# Reading a nanobody interface, swap by swap

The starting design is a 120-residue nanobody that lays its CDR3 loop across a strand, a loop and neighbouring helices of its target, the F subunit of a vacuolar H+-transporting two-sector ATPase from Betaproteobacteria.

Target sequence: MTGPVYIGDEISAAGWRLTGVRVSTPGPGRETEAFASARGRASLVLVSAAVAARIDAAALSTAAGALTPLMLVLPDPQGEVETPGLAGRLRTQLGLEG

Starting design: DVQLVESGGGLVQAGGSLGLSCAASGTISSENVMGWYRQAPGKQREMVATSGTDGSTKYADSAKGRFTISRDNAKNTVYLQMNSLKPEDTAVYYCNYEEIIDGLYGNSYWGQGTQVTVSS

In silico complex, binder last:
């Protein structure tokens, strides 16, 4: 599978959908499964800090030790929502102009 | 894109039973996970039970042995039979639909919730 996948809550996911990135918004307790599915389906897995905190430590450790796919934990969306706006920060993080 | 209609909540005495139902409509993925979550006042929303189109099921420890999840794939409907209810089961119960596209867990959708109140 190609391209990035973003895993986060509904608020942060709305901005990512606008960029065309595939989005996963797991319910509470489903984070590790969503992470595992994304790792099998993406070259880059972008994970919100809030979701990353709820993923099994063993799964994160395995991902950190693997060469692929790349994993990037993104900053807390609360701070981002208060300043430049979510869509703008997403485009900046991905290098997109929109 | 996906709409969820919940029913079956209400008031019941401790030790009693309730059945919940949730029907999904809209753009339904051929593979998905549907399930029930609950949120009591002052607590975070927690998983109760889930059922995948592949027949997989999961239960929270608090639900095992008392609650049974089932689904009708033809109707895109999930059911939760709750038996031996306790006051601590009191919560708003939310239906969740989680799409699976090419093996990827994608967007999830939530119902408006149905109140379950267990009195002693």
């Amino acid at each position: 599978m190609t391209g990035p996948v973003y895993i986060g809550d509904e608020i942060s996911a709305a901005g990512w959908r606008l960029t065309g990135v595939r989005v996963s918004t797991p319910g509470p307790g489903r984070e590790t499964e969503a992470f595992a599915s994304a790792r099998g389906r993406a070259s880059l897995v972008l994970v919100s800090a809030a979701v990353a905190a709820r993923i099994d430590a063993a799964a994160l450790s395995t991902a950190a030790g693997a060469l692929t796919p790349l994993m990037l934990v993104l900053p807390d969306p609360q701070g981002e929502v208060e300043t430049p706006g979510l869509a703008g920060r997403l485009r900046t993080q991905l290098g997109l102009e929109g | 894109d996906v709409q969820l209609v919940e029913s079956g909540g209400g008031l019941v005495q401790a030790g009693g039973s309730l059945g919940l139902s949730c029907a999904a409509s809209g753009t339904i993925s051929s593979e998905n996970v549907m399930g029930w979550y609950r949120q009591a006042p002052g607590k975070q929303r927690e998983m109760v039970a889930t059922s995948g189109t592949d027949g997989s099921t999961k239960y929270a420890d608090s639900a095992k042995g008392r609650f049974t999840i089932s689904r009708d794939n033809a109707k895109n409907t999930v059911y939760l039979q709750m038996n031996s209810l306790k006051p601590e089961d009191t919560a708003v119960y939310y239906c969740n639909y989680e799409e699976i596209i090419d093996g990827l867990y994608g967007n999830s959708y939530w119902g408006q919730g149905t109140q379950v109140t267990v009195s002693s």

Numbering runs sequentially along each chain, not by an antibody scheme. Beside CDR3, the binder's framework residues Tyr37 and Trp110 rest against target Gly27 and Pro28, while Lys58 in CDR2 forms a salt bridge with target Glu33. All structures and binding effects here are computed, not measured.

Each variant is built on the current lead, initially the starting design. Swaps always belong to the binder and lie in CDR3 unless noted.

## 1. Tyr105→Phe + Asn107→Ser

Tyr105 touches target Ala34 and Ser37, with backbone hydrogen bonds to Ser24 and Ser37. Binder Asn107 hydrogen-bonds to target Arg17. Does this variant lose or gain predicted affinity?

Result: It loses predicted affinity. Ser107 still bonds to target Arg17, but Phe105 lies against Glu33 and Ala34 and gives up Ser37, which may account for the loss.

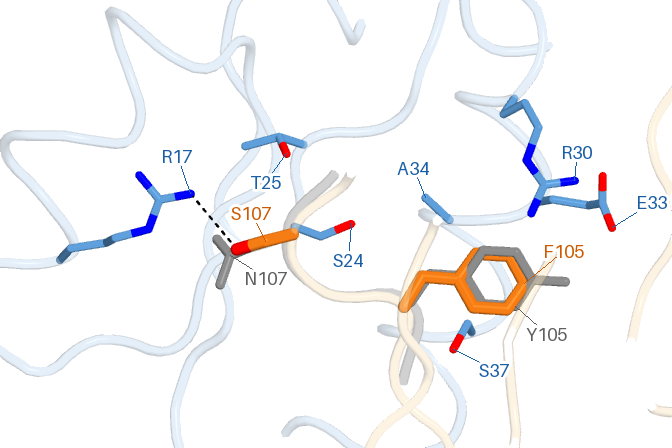
Tyr105→Phe + Asn107→Ser near target Arg17, Ser24, Glu33, Ala34 and Ser37, with old side chains gray, new ones orange and target residues blue. Each close-up shows one of several predicted models, with close polar atoms joined by dashes; some don't hold up in repeat predictions, and the text doesn't count them.

## 2. Leu104→Met + Ser108→Val

Leu104 nestles against target Val5, Arg22 and Ala38, and Ser108 hydrogen-bonds with target Thr25. What do you predict for complex formation?

Result: Complex formation is predicted to be strongly disfavoured. No reliable binding pose emerges. Valine lacks serine's hydrogen-bonding hydroxyl and methionine is more flexible than leucine, so either could contribute.

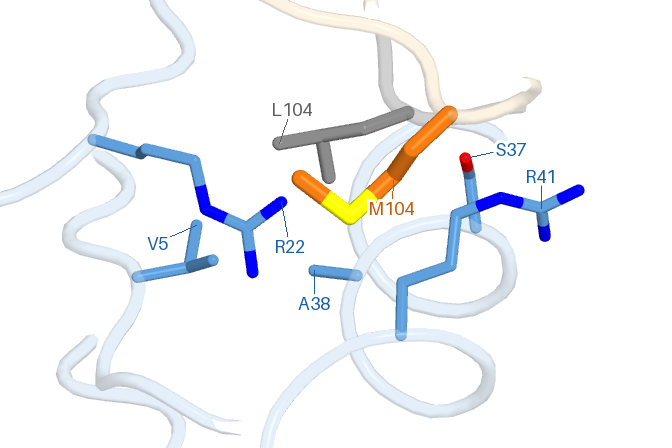
Leu104→Met with target Val5, Arg22 and Ala38.

## 3. Leu104→Glu + Gly106→Trp

Leu104 covers the target's Val5 and Ala38 patch, while Gly106 bonds backbone to backbone with target Thr25. Are these swaps bad news for binding?

Result: Yes, predicted binding suffers badly, and the binder's placement becomes uncertain. Plausibly, glutamate's charge is costly to bury, or tryptophan crowds a close backbone approach.

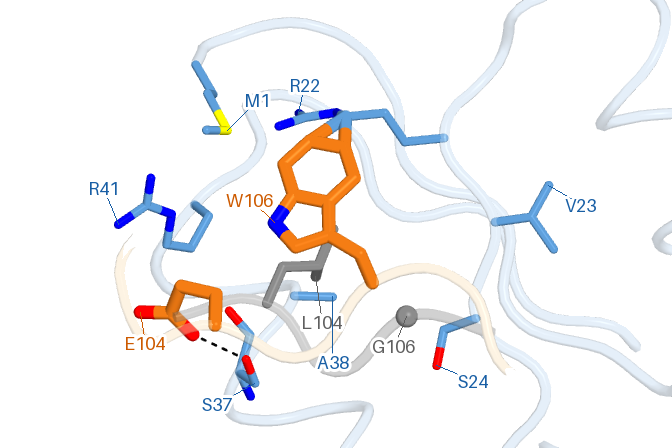
Leu104→Glu + Gly106→Trp with target Arg22, Val23, Ser24 and Ala38.

## 4. Leu104→Val + Gly106→Asp

The same positions change, Leu104 on the target's nonpolar patch and Gly106 beside target Thr25. What is the impact on modelled binding strength?

Result: Modelled binding strength decreases sharply, leaving no dependable contacts to inspect. Valine may be too short for the patch, and aspartate may restrict a backbone shape that glycine allows.

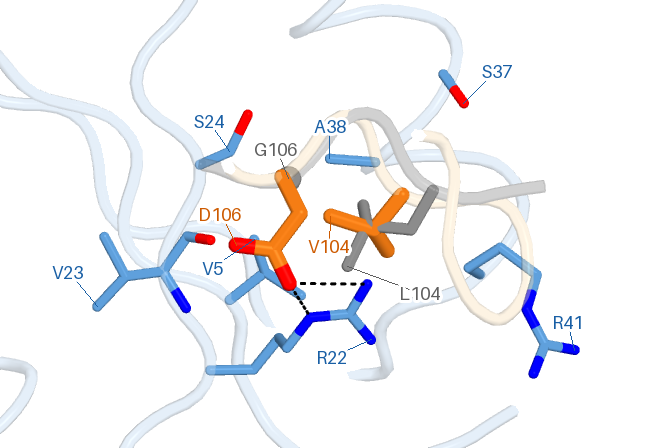
Leu104→Val + Gly106→Asp with target Val5, Arg22, Ser24 and Ala38.

## 5. Thr50→Asp + Asp102→Trp

Thr50 in CDR2 only grazes target Arg30, and Asp102 has a backbone hydrogen bond to target Arg41. Suppose you need a binder at least as good as the current lead: does this variant clear that bar?

Result: No, it is predicted to fall far short. Aspartate near an arginine looks attractive, but without a trustworthy pose, contacts cannot explain the outcome.

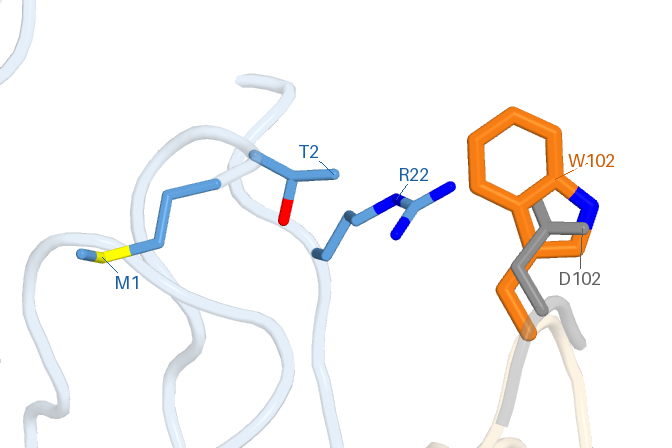
Asp102→Trp with target Met1, Thr2 and Arg22.

## 6. Glu98→Pro + Gly103→Asp

Glu98 forms a salt bridge with target Arg30, while Gly103 brushes target Ser37 and Arg41. Is predicted affinity lost or gained?

Result: A great deal of predicted affinity is lost, and no clear arrangement is found. Proline cannot form the salt bridge, and both swaps restrict the backbone, possibly reshaping CDR3.

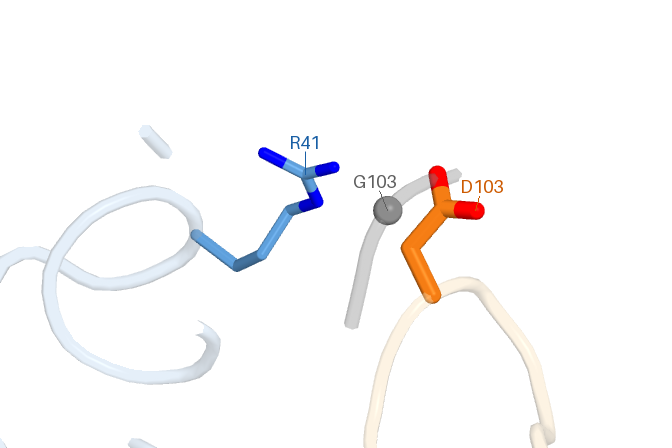
Gly103→Asp with target Arg41.

## 7. Leu104→Gln + Tyr105→Trp

These neighbours together touch target Val5, Arg22, Ser24, Ala34, Ser37 and Ala38. How should complex formation respond?

Result: It is predicted to be heavily disfavoured, with the pose left in doubt. Glutamine may be too polar for leucine's place, or tryptophan too broad for tyrosine's.

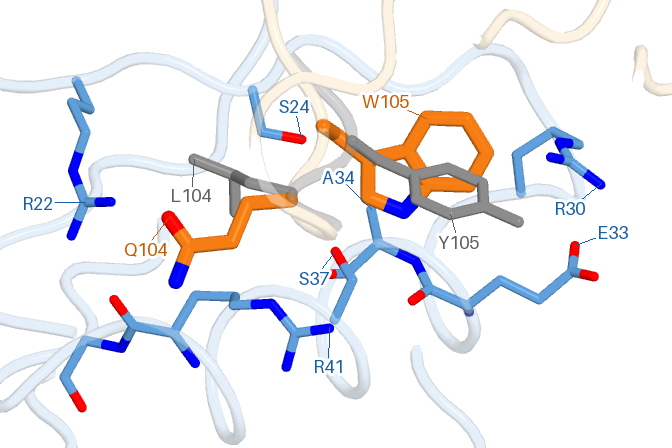
Leu104→Gln + Tyr105→Trp, laid onto the earlier design's pose, with target Arg22, Ser24, Ala34 and Ser37.

## 8. Asn107→Asp + Ser108→Asn

Asn107 hydrogen-bonds to target Arg17, and Ser108 to target Thr25. Is this pair bad news for binding?

Result: No, good news: predicted binding rises, and both swaps carry forward into the current lead. Asn108 bonds to target Arg30 and the backbone of Thr25. Elsewhere, binder Asn96 gains a hydrogen bond to target Arg30, Tyr37 bonds to the backbone of target Pro28, and Glu98 settles against target Pro26.

This network apparently outweighs the costs. Asp107 loses target Arg17 and sits near the like-charged Glu10, while the Tyr105 bond to target Ser37 and the Gly106 backbone pairing with target Thr25 disappear.

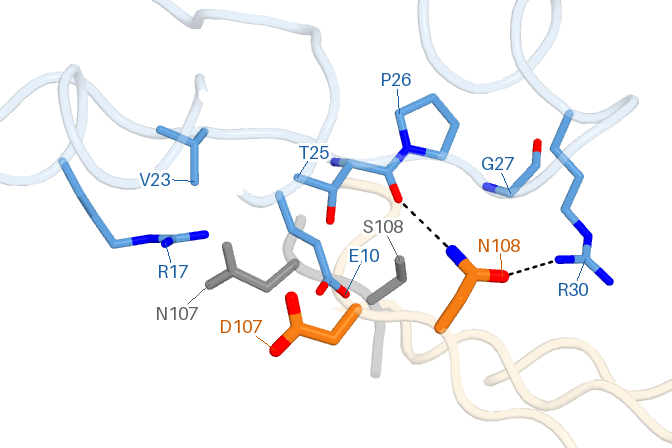
Asn107→Asp + Ser108→Asn with target Glu10, Arg17, Thr25 and Arg30.

## 9. Ser29→Thr + Glu98→Asp

Ser29 in CDR1 has no lasting target contact. Glu98 touches target Pro26, bonds to the Gly27 backbone and pairs with Arg30. What happens to computed binding strength?

Result: Computed binding strength decreases greatly. Thr29 makes no steady contact either. Asp98 keeps the salt bridge but loses target Pro26 and Gly27, and binder Asn108 lets go of target Arg30. This suggests that glutamate's reach matters alongside its charge, though the swap is not tested alone.

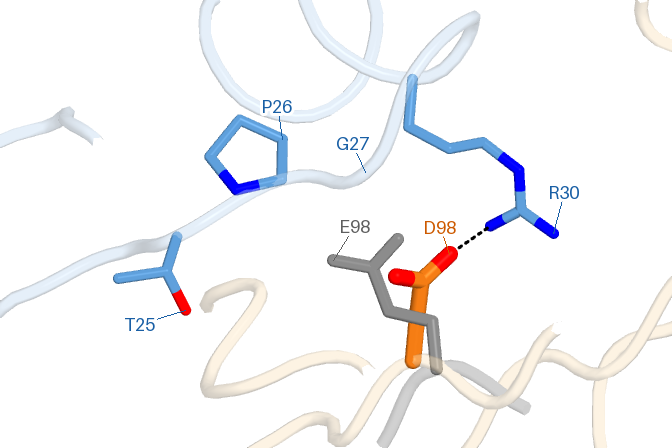
Glu98→Asp with target Thr25, Pro26, Gly27 and Arg30.

## 10. Asp102→Asn + Tyr105→Leu

Asp102 has its backbone bond to target Arg41. Tyr105 now bonds with target Ser24 and Thr25 and lies against Pro26, Arg30, Glu33, Ala34 and Ser37. Does this variant at least match the current lead?

Result: No, the prediction falls far short and gives no convincing pose. Leucine probably cannot cover the same surface as a flat aromatic ring, and removing the charge at 102 may also matter.

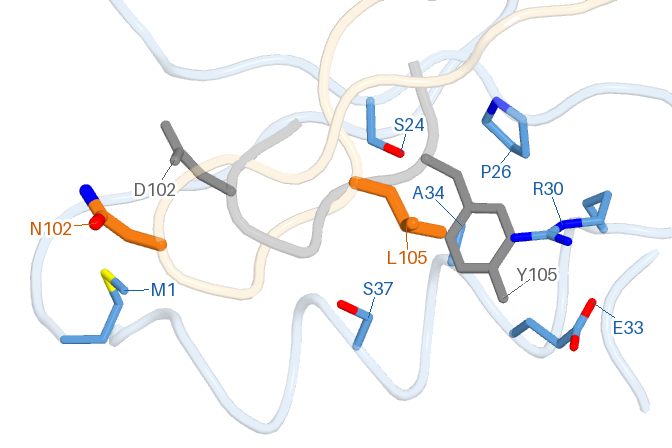
Asp102→Asn + Tyr105→Leu with target Pro26, Arg30, Glu33, Ala34 and Ser37.

## 11. Gly103→Leu + Asp107→Asn

Gly103 lightly touches target Ser37 and Arg41, and Asp107 lies near target Glu10. Does predicted affinity go down or up?

Result: Predicted affinity goes far down, and the binder cannot be placed reliably. Since asparagine at 107 is compatible with the starting pose, leucine's bulk at 103 is the likelier cause, although that remains an inference.

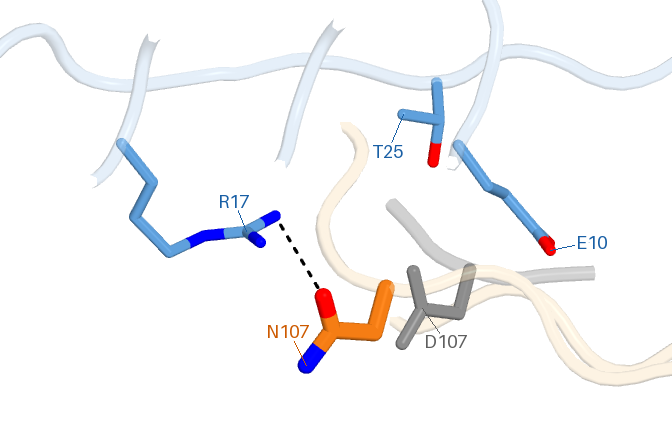
Asp107→Asn with target Glu10, Arg17 and Thr25.

## 12. Asn96→Asp + Tyr105→Gln

Asn96 hydrogen-bonds to target Arg30, while Tyr105 spans the target's loop and adjoining helix. What would you forecast for complex formation?

Result: It is predicted to be strongly disfavoured, and the binding geometry is unresolved. Any attraction between Asp96 and target Arg30 may be too little to repay the loss of the ring.

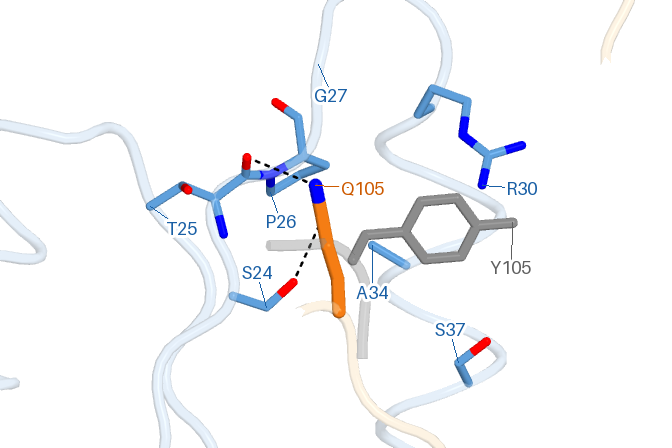
Tyr105→Gln with target Ser24, Pro26, Arg30, Ala34 and Ser37.

## 13. Thr50→Val + Asp107→Thr

Thr50 in CDR2 scarcely reaches target Arg30, and Asp107 neighbours target Glu10. Do these swaps spell trouble for binding?

Result: No, the predicted news is about neutral, and the current lead stays. Val50 still only skims target Arg30. Thr107 removes the like-charge pairing and makes a backbone bond to target Thr25, so the unchanged outcome hints that charge at 107 is not decisive.

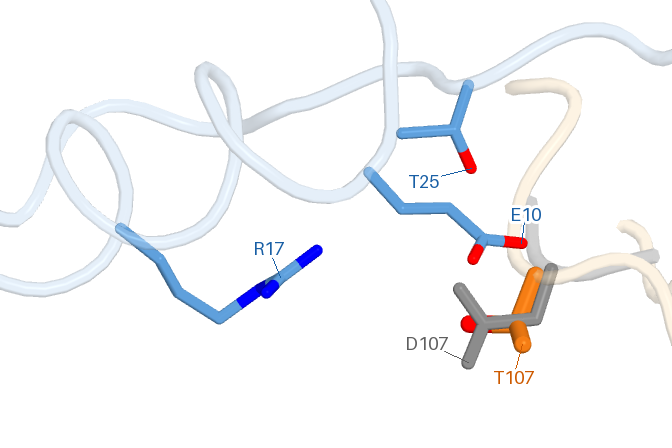
Asp107→Thr with target Glu10, Arg17 and Thr25.

## 14. Val33→Ile + Thr50→Trp

Val33 in CDR1 leans on target Arg30, which Thr50 in CDR2 only grazes. How does modelled binding strength respond?

Result: Modelled binding strength increases, and both swaps join the current lead. Ile33 and Trp50 both press against target Arg30, and Gly103 gains a backbone bond to target Ser37. Aromatic rings suit arginine's flat, positively charged end, so fuller packing is a plausible reason, though neither swap can take sole credit.

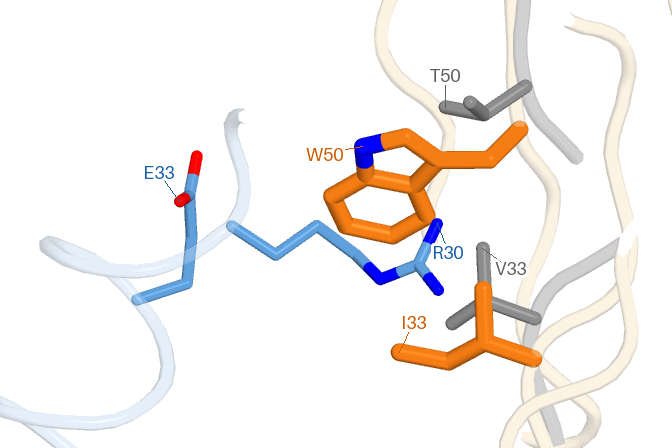
Val33→Ile + Thr50→Trp with target Arg30 and Glu33.

## 15. Gly103→Tyr + Leu104→Tyr

Gly103 bonds to target Ser37, and Leu104 still rests on target Val5, Arg22 and Ala38. Does this variant clear the bar set by the current lead?

Result: No, it is predicted to miss by a wide margin. Tyr103 adds contact with target Arg41, and Tyr104 reaches target Thr2 and Ser24. However, Asp102 loses its bond to target Arg41, and Tyr105 loses its packing against target Glu33 and Ser37. The added rings seem to displace their neighbours.

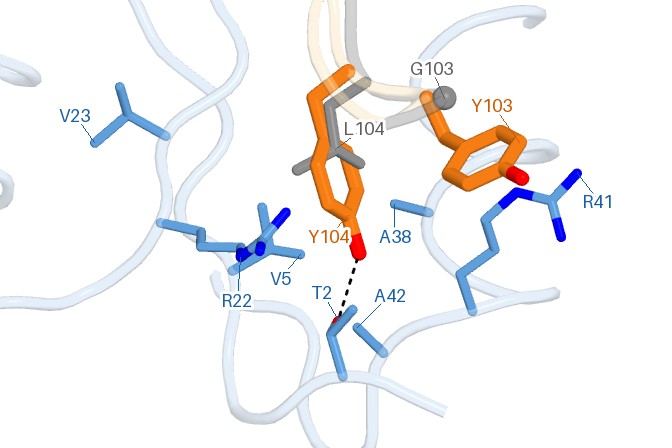
Gly103→Tyr + Leu104→Tyr with target Thr2, Val5, Arg22, Ala38 and Arg41.

## 16. Trp50→Tyr + Leu104→Tyr

Trp50 in CDR2 lies against target Arg30, and Leu104 against target Val5, Arg22 and Ala38. Does the variant lose or gain predicted affinity?

Result: It loses predicted affinity. New hydrogen bonds link Tyr50 to target Glu33, Tyr104 to target Thr2 and Arg22, and the CDR3 backbone to target Val23 and Thr25. Yet binder Tyr37 and Asn96 lose their bonds to target Arg30, and Lys58 loses its salt bridge with target Glu33. The lost interactions are probably worth more than their replacements.

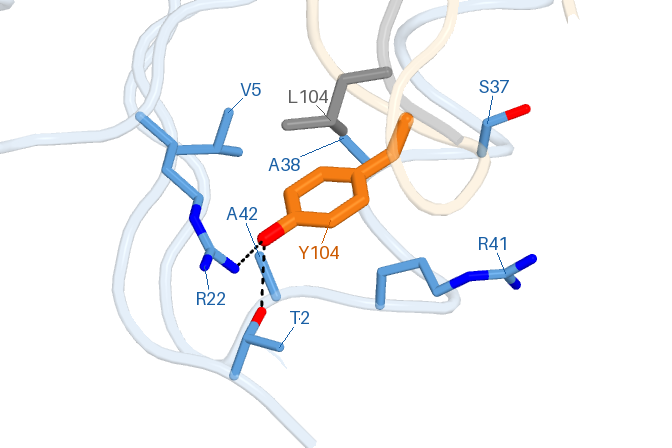
Leu104→Tyr with target Thr2, Val5, Arg22, Ser37 and Arg41.

## What this target wants from a binder

The best design overall is variant 14, carrying Val33→Ile + Thr50→Trp + Asn107→Asp + Ser108→Asn. It is predicted to bind far better than the start, with a confidently modelled interface.

Final design: DVQLVESGGGLVQAGGSLGLSCAASGTISSENIMGWYRQAPGKQREMVAWSGTDGSTKYADSAKGRFTISRDNAKNTVYLQMNSLKPEDTAVYYCNYEEIIDGLYGDNYWGQGTQVTVSS

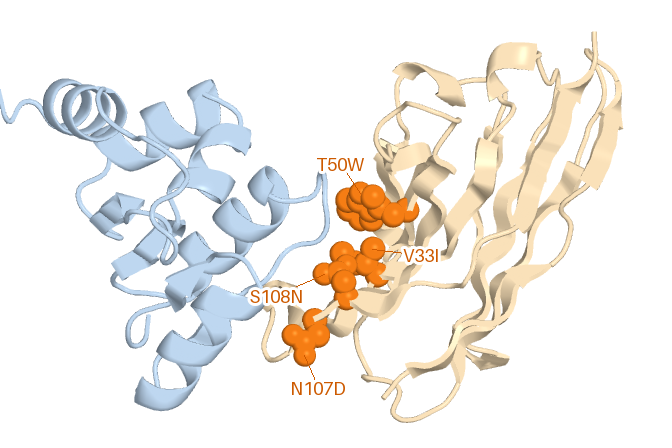
The whole final complex, target pale blue and binder pale orange, with side chains that differ from the start as orange spheres.

The predictions favour surrounding target Arg30 with complementary binder side chains: nonpolar Ile33, aromatic Trp50, the long acidic Glu98, and hydrogen-bonding Tyr37, Asn96 and Asn108. Nearby, the best design keeps a positive Lys58 for target Glu33 and aromatic Tyr37 and Trp110 against target Pro28.

Along CDR3, the predictions favour leucine at 104 for the target's Val5 and Ala38 patch, tyrosine at 105 to span loop and helix, and glycines at 103 and 106, where the backbone makes the hydrogen bonds. Position 107 appears more forgiving, accepting aspartate or threonine.

Because the swaps come in pairs, lessons about single positions remain inferences. Even so, every variant that alters binder positions 102 to 106 or replaces Glu98 fares worse. The predictions favour leaving those residues intact and avoiding new contacts that come at the expense of the network around target Arg30.